Student: The target is thioredoxin, with this sequence: MSDKIIHLTDDSFDTDVLKADGAILVDFWAEWCGPCKMIAPILDEIADEYQGKLTVAKLNIDQNPGTAPKYGIRGIPTLLLFKTVKWRQPKWVHCLKVS

The starting nanobody is: EVQLVESGGGLVQPGGSLTLSCAASGFTVSNQYNAWYRQAPGKKRELVAGIDYGGSITYMDSVKGRFTISRDNAKNSVYLQMNSLRAEDTAVYYCATALRRGGYYEFVWGQGTLVTVSS

Folding the sequences together gives this model.
Amino acid sequence: MSDKIIHLTDDSFDTDVLKADGAILVDFWAEWCGPCKMIAPILDEIADEYQGKLTVAKLNIDQNPGTAPKYGIRGIPTLLLFKTVKWRQPKWVHCLKVS
Amino acid sequence: EVQLVESGGGLVQPGGSLTLSCAASGFTVSNQYNAWYRQAPGKKRELVAGIDYGGSITYMDSVKGRFTISRDNAKNSVYLQMNSLRAEDTAVYYCATALRRGGYYEFVWGQGTLVTVSS
């Protein structure tokens, strides 16, 4: 288990994902979700390999059920890539579903 | 079309009881993840009670001993019995199911039923 993975909450999502600089890959998961557990070691490897280039974060949807609906997530596992683009105008956040 | 419809919400005095019902259509509730969530104004949605795929039941700490989740497969319905209600239990209560779709679990949500606990 990588100690480089950010463990999000509904309360920390804005600060840790939306206002963060750079690319954040967010894994929406739950303990009862077998397929979610199958991808966990792959995410650990990605977090290690792409340190400094991509941040990997996880949001447990049972403990934090408030965020997934905001992004049209209809099920799990779902991976979303968030990237803040700095601009002279207000920041834009790009959110892409990663399968 | 898959659907969940909650009912049984209303106004009740502290210490009172309500039974919430969640009727499913388009799928069967047996052997699915079934849960009740709630959301009070200005607060985050929280898991109240759930039955997982193995049949294990979980409750949030503040409702243990007061609330009981159950399901009736013949009526294709999930229930939440709420006893000893407190003002802090005031919220919109949502029924949810996670339907197995191969390697993916699809959520089905009801529209919610309001429970108000007030003198």

Tutor: Every gain, loss or lack of change in binding here is a computational estimate, as is every structure, and none is a measurement.

Student: Give me a verdict on the first round, Phe107Asp in the binder, numbering sequentially along each chain. Tighter, looser or the same?

Tutor: Looser, by prediction. Position 107 is in CDR3, but neither version settles into a reliable placement on the target, so contacts cannot explain the drop. The starting sequence remains our template, the best design so far, on which each mutation is made.

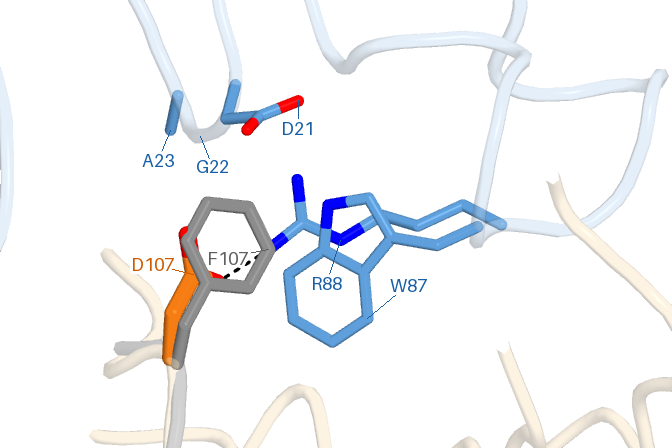
Phe107Asp, with the old binder laid onto the new pose, the old side chain in gray, the new one in orange, and target residues Asp21, Gly22, Ala23, Trp87 and Arg88 in blue. In every panel, a dashed line is a polar contact in that particular model; the text counts only contacts that most of the models share.

Student: Consider Tyr33Arg, in CDR1. Does it raise, lower or preserve binding?

Tutor: It raises predicted binding greatly, and this design becomes the template. With tyrosine, the binder has no dependable pose. Now its Arg33 lies against the target's Trp32 and forms a salt bridge with the target's Asp62. Arginine can rest on an aromatic ring while pairing its charge with a carboxylate, which probably anchors the binder between these target loops.

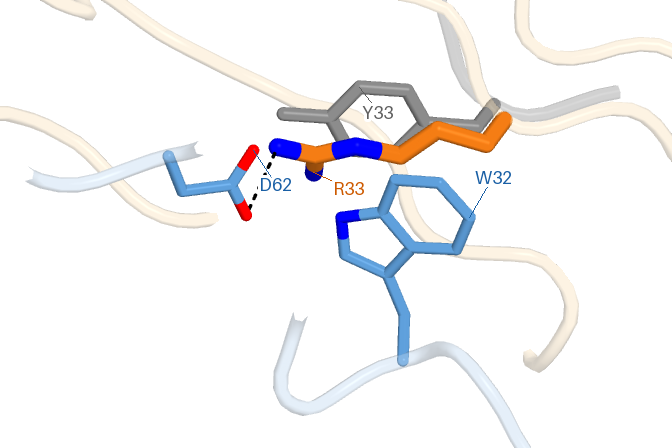
Tyr33Arg, shown with target residues Trp32 and Asp62.

Student: Could Arg33Leu weaken the interaction?

Tutor: Yes, it is predicted to weaken it severely. Arginine's contacts with the target's Trp32 and Asp62 give way to an uncertain placement of the whole binder. Leucine is hydrophobic but cannot form a salt bridge, which suggests that a greasy side chain alone is insufficient here. Arg33 stays.

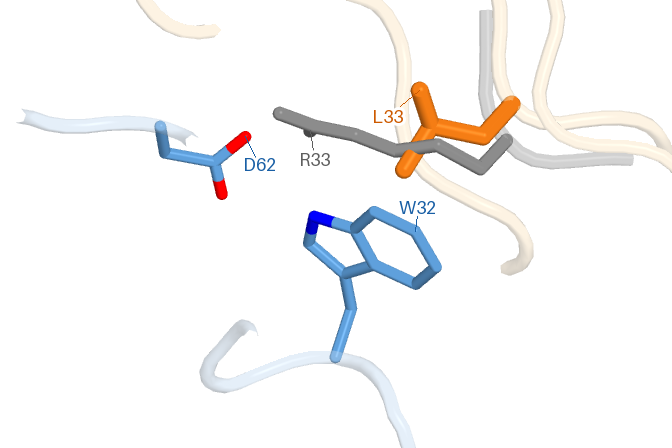
Arg33Leu, shown with target residues Trp32 and Asp62.

Student: Should Arg101Tyr, in CDR3, be avoided?

Tutor: Not necessarily; it is computed to be about neutral. Neither side chain makes lasting contact with the target, so the ring apparently finds nothing to rest against. The template keeps Arg101.

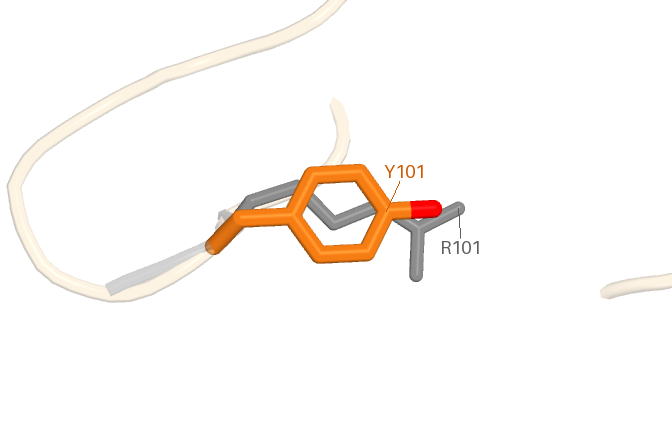
Arg101Tyr, with no target residue near enough to be drawn.

Student: Assume Tyr104Met is introduced in CDR3. Is binding predicted to drop?

Tutor: Yes, it is predicted to drop, so Tyr104 stays. The tyrosine lies against the target's Gly75 and Ile76 and hydrogen-bonds to the Gly75 backbone. Methionine keeps only the Ile76 contact, and a new salt bridge from binder Glu106 to target Arg74 does not make up the difference. A flexible chain probably covers this loop less well than a flat ring.

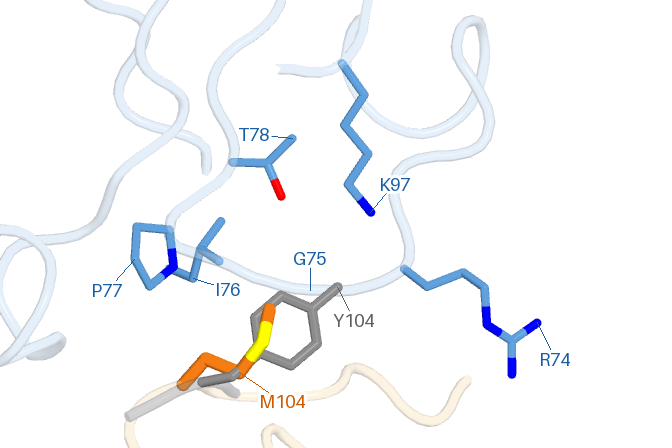
Tyr104Met beside the target's Arg74 to Thr78 and Lys97.

Student: What does Tyr53His, in CDR2, do to affinity?

Tutor: It raises the predicted affinity, and His53 joins the template. Both rings sit against the target's Trp32, while elsewhere binder Arg100 gains a contact with target Pro35. The smaller ring may let the binder settle more comfortably, though that is an inference.

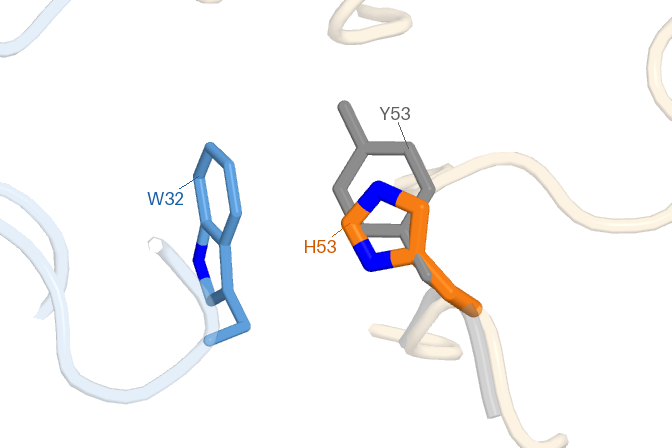
Tyr53His next to the target's Trp32.

Student: What is the verdict on Phe107Arg: tighter, looser or the same?

Tutor: Far looser in the prediction. In the template, Phe107 nestles among the target's Trp32, Ile61, Arg74, Gly75 and Ile76, and its backbone hydrogen-bonds to that of Arg74. With arginine, no trustworthy pose remains. A positive charge is probably costly in this largely hydrophobic site, especially beside the target's own arginine. Phe107 stays.

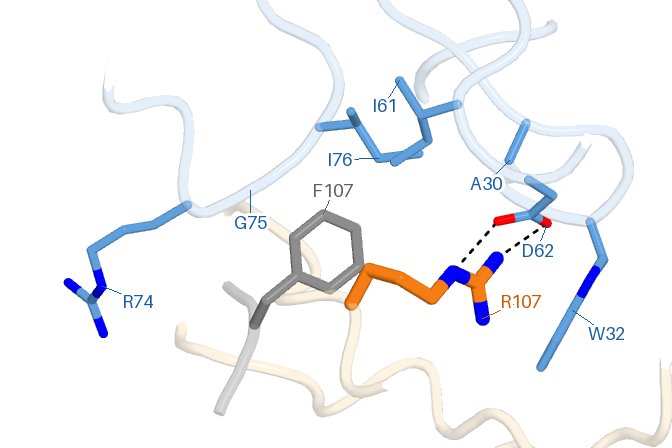
Phe107Arg among target residues including Trp32, Ile61, Arg74 and Ile76.

Student: Take His53Val. Does it raise, lower or preserve binding?

Tutor: It roughly preserves modelled binding. Histidine touches the target's Trp32, whereas valine has no consistent contact, so that touch seems dispensable. Histidine's advantage over tyrosine may therefore come from being less bulky. The template keeps His53.

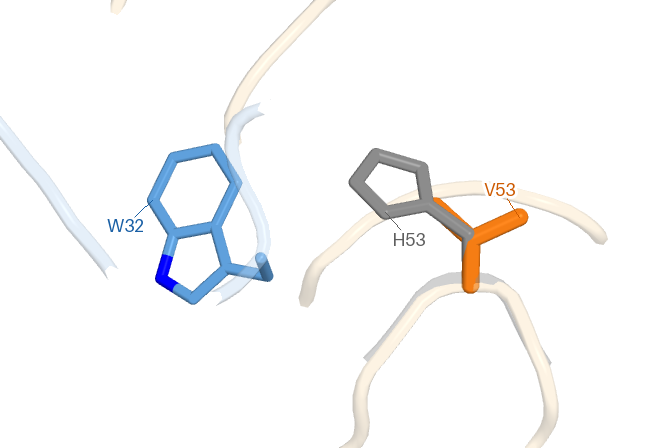
His53Val, shown with the target's Trp32.

Student: Could Arg101Glu weaken the interaction?

Tutor: Unlikely; it is predicted to strengthen it, and Glu101 enters the template. The contacts do not explain why: neither residue steadily touches the target, and binder Phe107 even stops packing against target Arg74. Since tyrosine here is neutral, adding negative charge may matter more than removing positive charge, perhaps through longer-range electrostatics or the shape of CDR3.

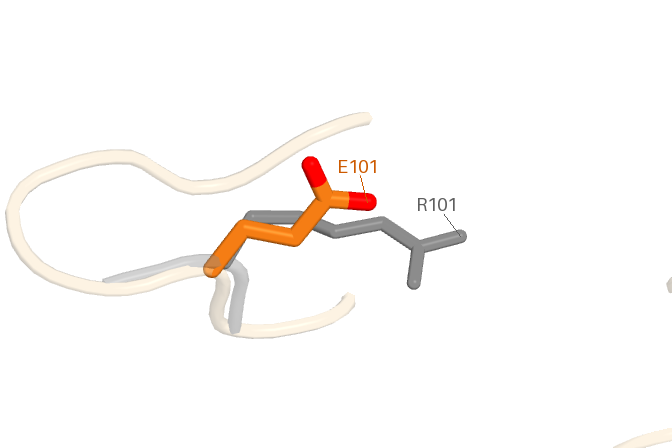
Arg101Glu, with no target residue close enough to show.

Student: Should Phe107Tyr be avoided?

Tutor: Not necessarily; predicted binding is about level. Tyrosine still meets the target's Trp32 and Ile61 and keeps the backbone hydrogen bond with Arg74, though the packing against Gly75 and Ile76 goes. A six-membered aromatic ring seems to serve with or without a hydroxyl. The template retains Phe107.

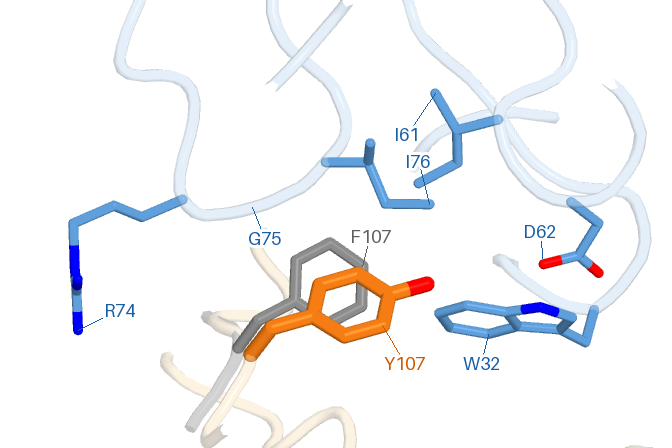
Phe107Tyr among the target's Trp32, Ile61, Asp62 and Arg74 to Ile76.

Student: Suppose Gly102Leu is made in CDR3. Is binding predicted to fall?

Tutor: Yes, it is predicted to fall, and Gly102 is kept. Neither residue holds a contact with the target, yet binder Phe107 loses touch with target Ile61. Glycine allows backbone angles that leucine disfavors, so the mutation may reshape the loop and shift a residue further along it.

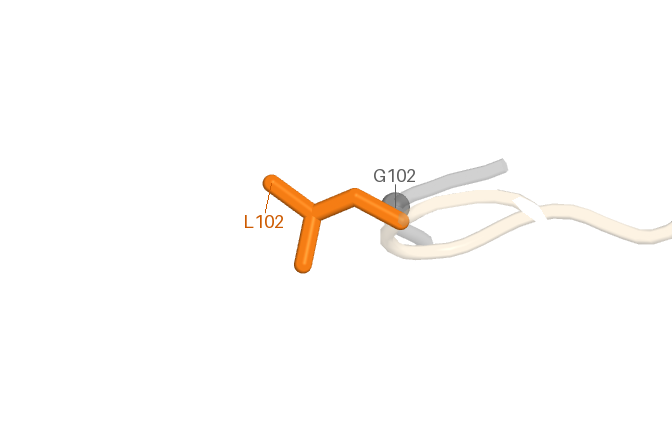
Gly102Leu, with no target residue within drawing range.

Student: A basic question: what does Ala98Val do to affinity?

Tutor: It sharply reduces the computed affinity, so Ala98 stays. Either residue, near the start of CDR3, touches the target's Trp32. With valine, however, binder Arg100 loses target Pro35, and binder Phe107 loses target Ile76. The branched side chain probably acts as a wedge where there is only room for a methyl group.

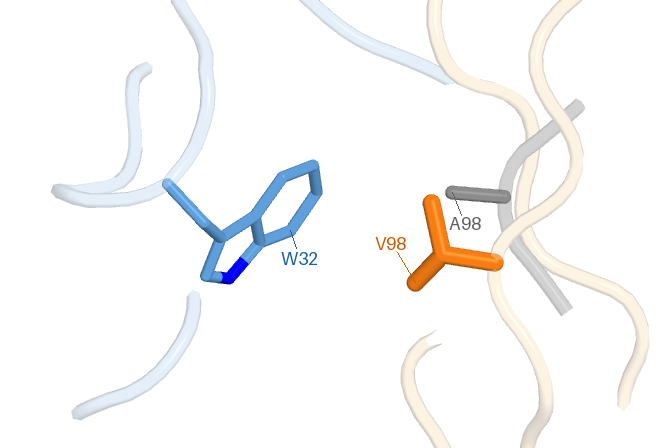
Ala98Val beside the target's Trp32.

Student: Your verdict on Tyr104Phe: tighter, looser or the same?

Tutor: About the same, as modelled. Phenylalanine covers the target's Gly75, Ile76 and Pro77, as tyrosine does in the current template, but lacks the hydrogen bond to the Gly75 backbone. That suggests the ring does most of the work and the hydroxyl adds little. The template is unchanged.

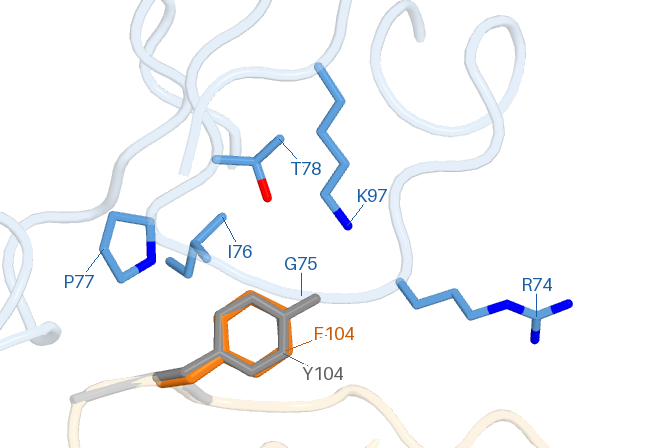
Tyr104Phe alongside the target's Arg74 to Thr78 and Lys97.

Student: Consider Arg33Asn. Is binding raised, lowered or preserved?

Tutor: Predicted binding is lowered a great deal. Without arginine lying on the target's Trp32 and pairing with its Asp62, the binder again has no reliable placement. Asparagine is polar, but like leucine it is shorter and uncharged, so reach and positive charge look important. Arg33 remains.

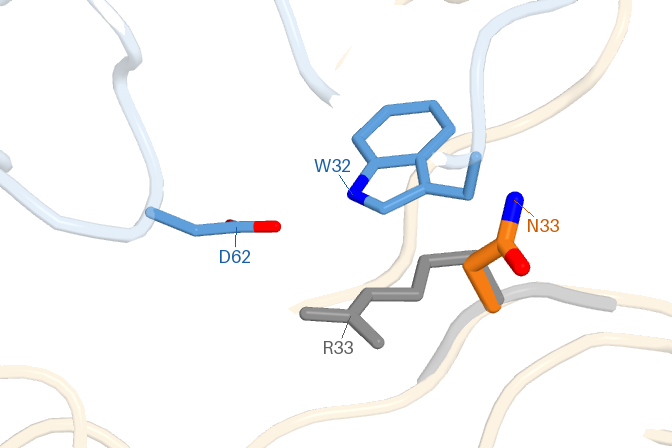
Arg33Asn, shown with target residues Trp32 and Asp62.

Student: Might Tyr104Leu weaken the interaction?

Tutor: Yes, a large weakening is expected, and Tyr104 is retained. Leucine loses both the hydrogen bond and the packing at the target's Gly75, and only grazes Ile76 and Pro77. Together with methionine and phenylalanine, this suggests that the target loop needs a broad aromatic face, which hydrophobicity alone cannot replace.

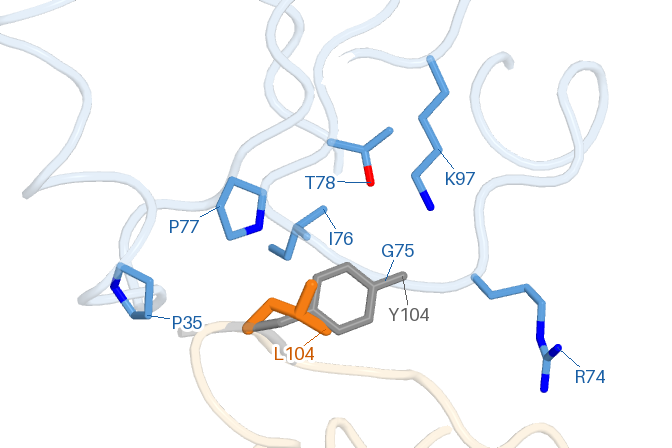
Tyr104Leu with target residues including Pro35, Gly75, Ile76 and Pro77.

Student: Is His53Leu one to avoid?

Tutor: Not necessarily; the prediction is about neutral. Leucine rests against the target's Trp32 as histidine does, and the binder's framework Lys44 gains a hydrogen bond to the backbone of target Asp10, with no clear net benefit. Position 53 again seems to tolerate a residue smaller than tyrosine. His53 stays.

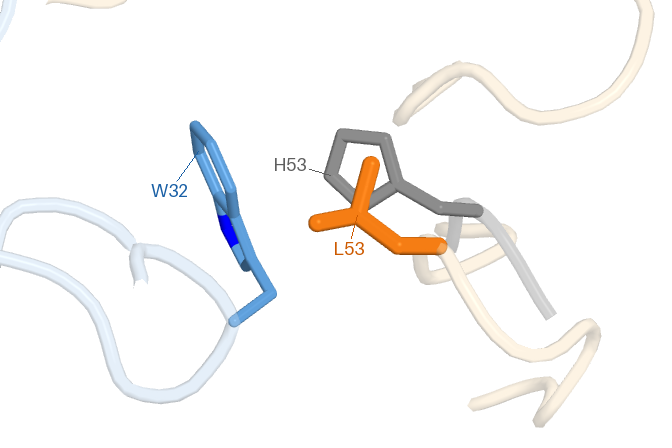
His53Leu next to the target's Trp32.

Student: Assume Phe107Trp is introduced. Is binding predicted to drop?

Tutor: Yes, it is predicted to drop steeply. Phenylalanine fits against the target's Trp32, Ile61, Gly75 and Ile76, with a backbone hydrogen bond to Arg74, whereas tryptophan leaves the binder's position uncertain. Because tyrosine is tolerated, the likely problem is the size and shape of the fused rings. The template keeps Phe107.

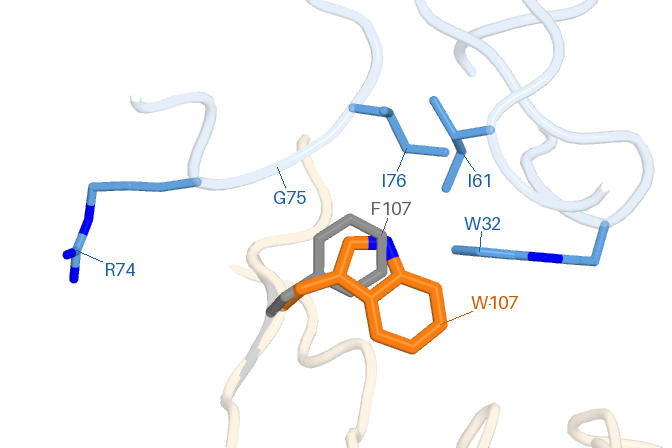
Phe107Trp, with the variant laid onto the template's pose, among the target's Trp32, Ile61 and Arg74 to Ile76.

Student: What does Tyr105Leu, in CDR3, do to affinity?

Tutor: It reduces predicted affinity greatly, so Tyr105 stays. Tyrosine spans the target's Trp32, Cys33 and Pro35, and its backbone hydrogen-bonds to that of target Ile76. Leucine keeps all of this except Pro35, which binder Arg100 also loses. Binder Tyr37 gains a hydrogen bond to target Asp62, and binder Phe107 regains packing against target Arg74, but these do not compensate. Aromatic rings stack well on proline, so uncovering Pro35 is a plausible cause.

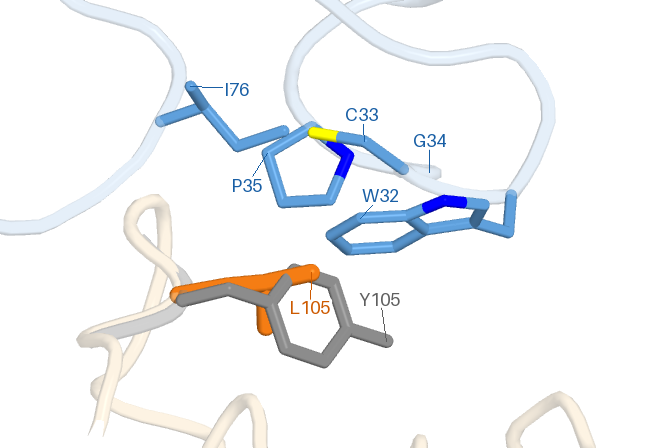
Tyr105Leu beside the target's Trp32 to Pro35 and Ile76.

Student: Give me a verdict on Ile57Leu, in CDR2: tighter, looser or the same?

Tutor: Much the same, by prediction. The side chains are chemically alike and neither stays in contact with the target, which fits the lack of effect. Ile57 is kept.

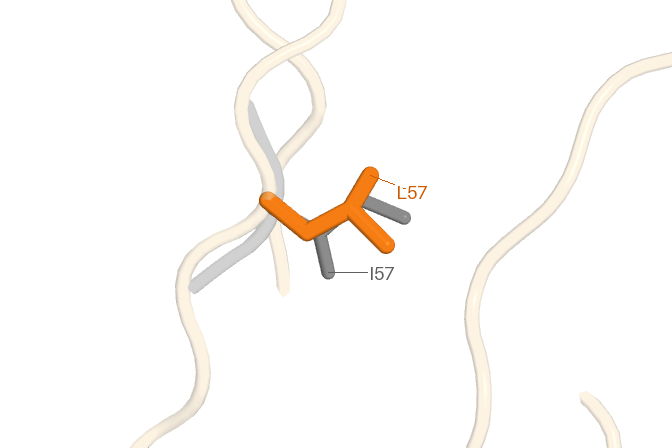
Ile57Leu, with no target residue near enough to appear.

Student: Which design comes out best overall?

Tutor: The one carrying Tyr33Arg/Tyr53His/Arg101Glu. It is predicted to bind far better than the starting nanobody, and its interface is modelled with confidence.

Its sequence is: EVQLVESGGGLVQPGGSLTLSCAASGFTVSNQRNAWYRQAPGKKRELVAGIDHGGSITYMDSVKGRFTISRDNAKNSVYLQMNSLRAEDTAVYYCATALREGGYYEFVWGQGTLVTVSS

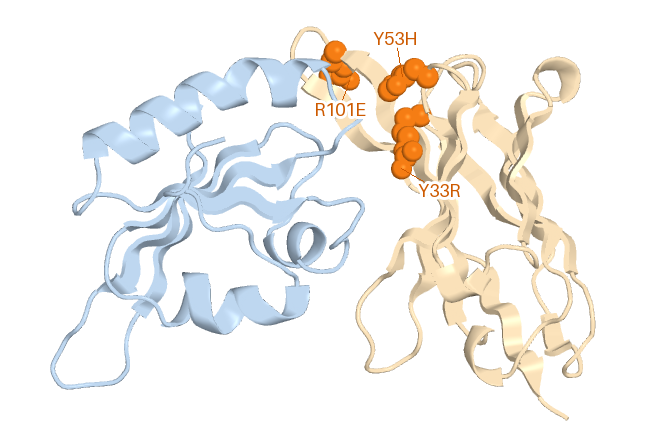
The whole final complex, with the target in pale blue, the binder in pale orange and the side chains of Tyr33Arg/Tyr53His/Arg101Glu as orange spheres.

Student: So what does this target want from a binder?

Tutor: The predictions favor a binder that surrounds the target's Trp32 and runs CDR3 along the target loop from Arg74 to Pro77. At binder position 33 they favor arginine, which both lies against that tryptophan and reaches target Asp62.

In CDR3 they favor aromatic rings: tyrosine or phenylalanine at 104 over the target's Gly75 to Pro77, tyrosine at 105 across its Trp32, Cys33 and Pro35, and phenylalanine or tyrosine at 107 against its Trp32 and Ile61. The backbones of binder residues 105 and 107 hydrogen-bond to the target loop, while Glu106 between them forms a salt bridge with target Arg74. The framework also touches the target through Tyr37, Lys44, Arg45 and Leu47, though no round tests these.

Around this core, the predictions favor a small alanine at binder position 98, glycine at 102, glutamate at 101 despite its lack of steady contact, and something smaller than tyrosine at 53. They argue against shorter, uncharged residues at 33, aliphatic replacements for the rings at 104 and 105, a charge or tryptophan at 107, and extra bulk at 98 or 102.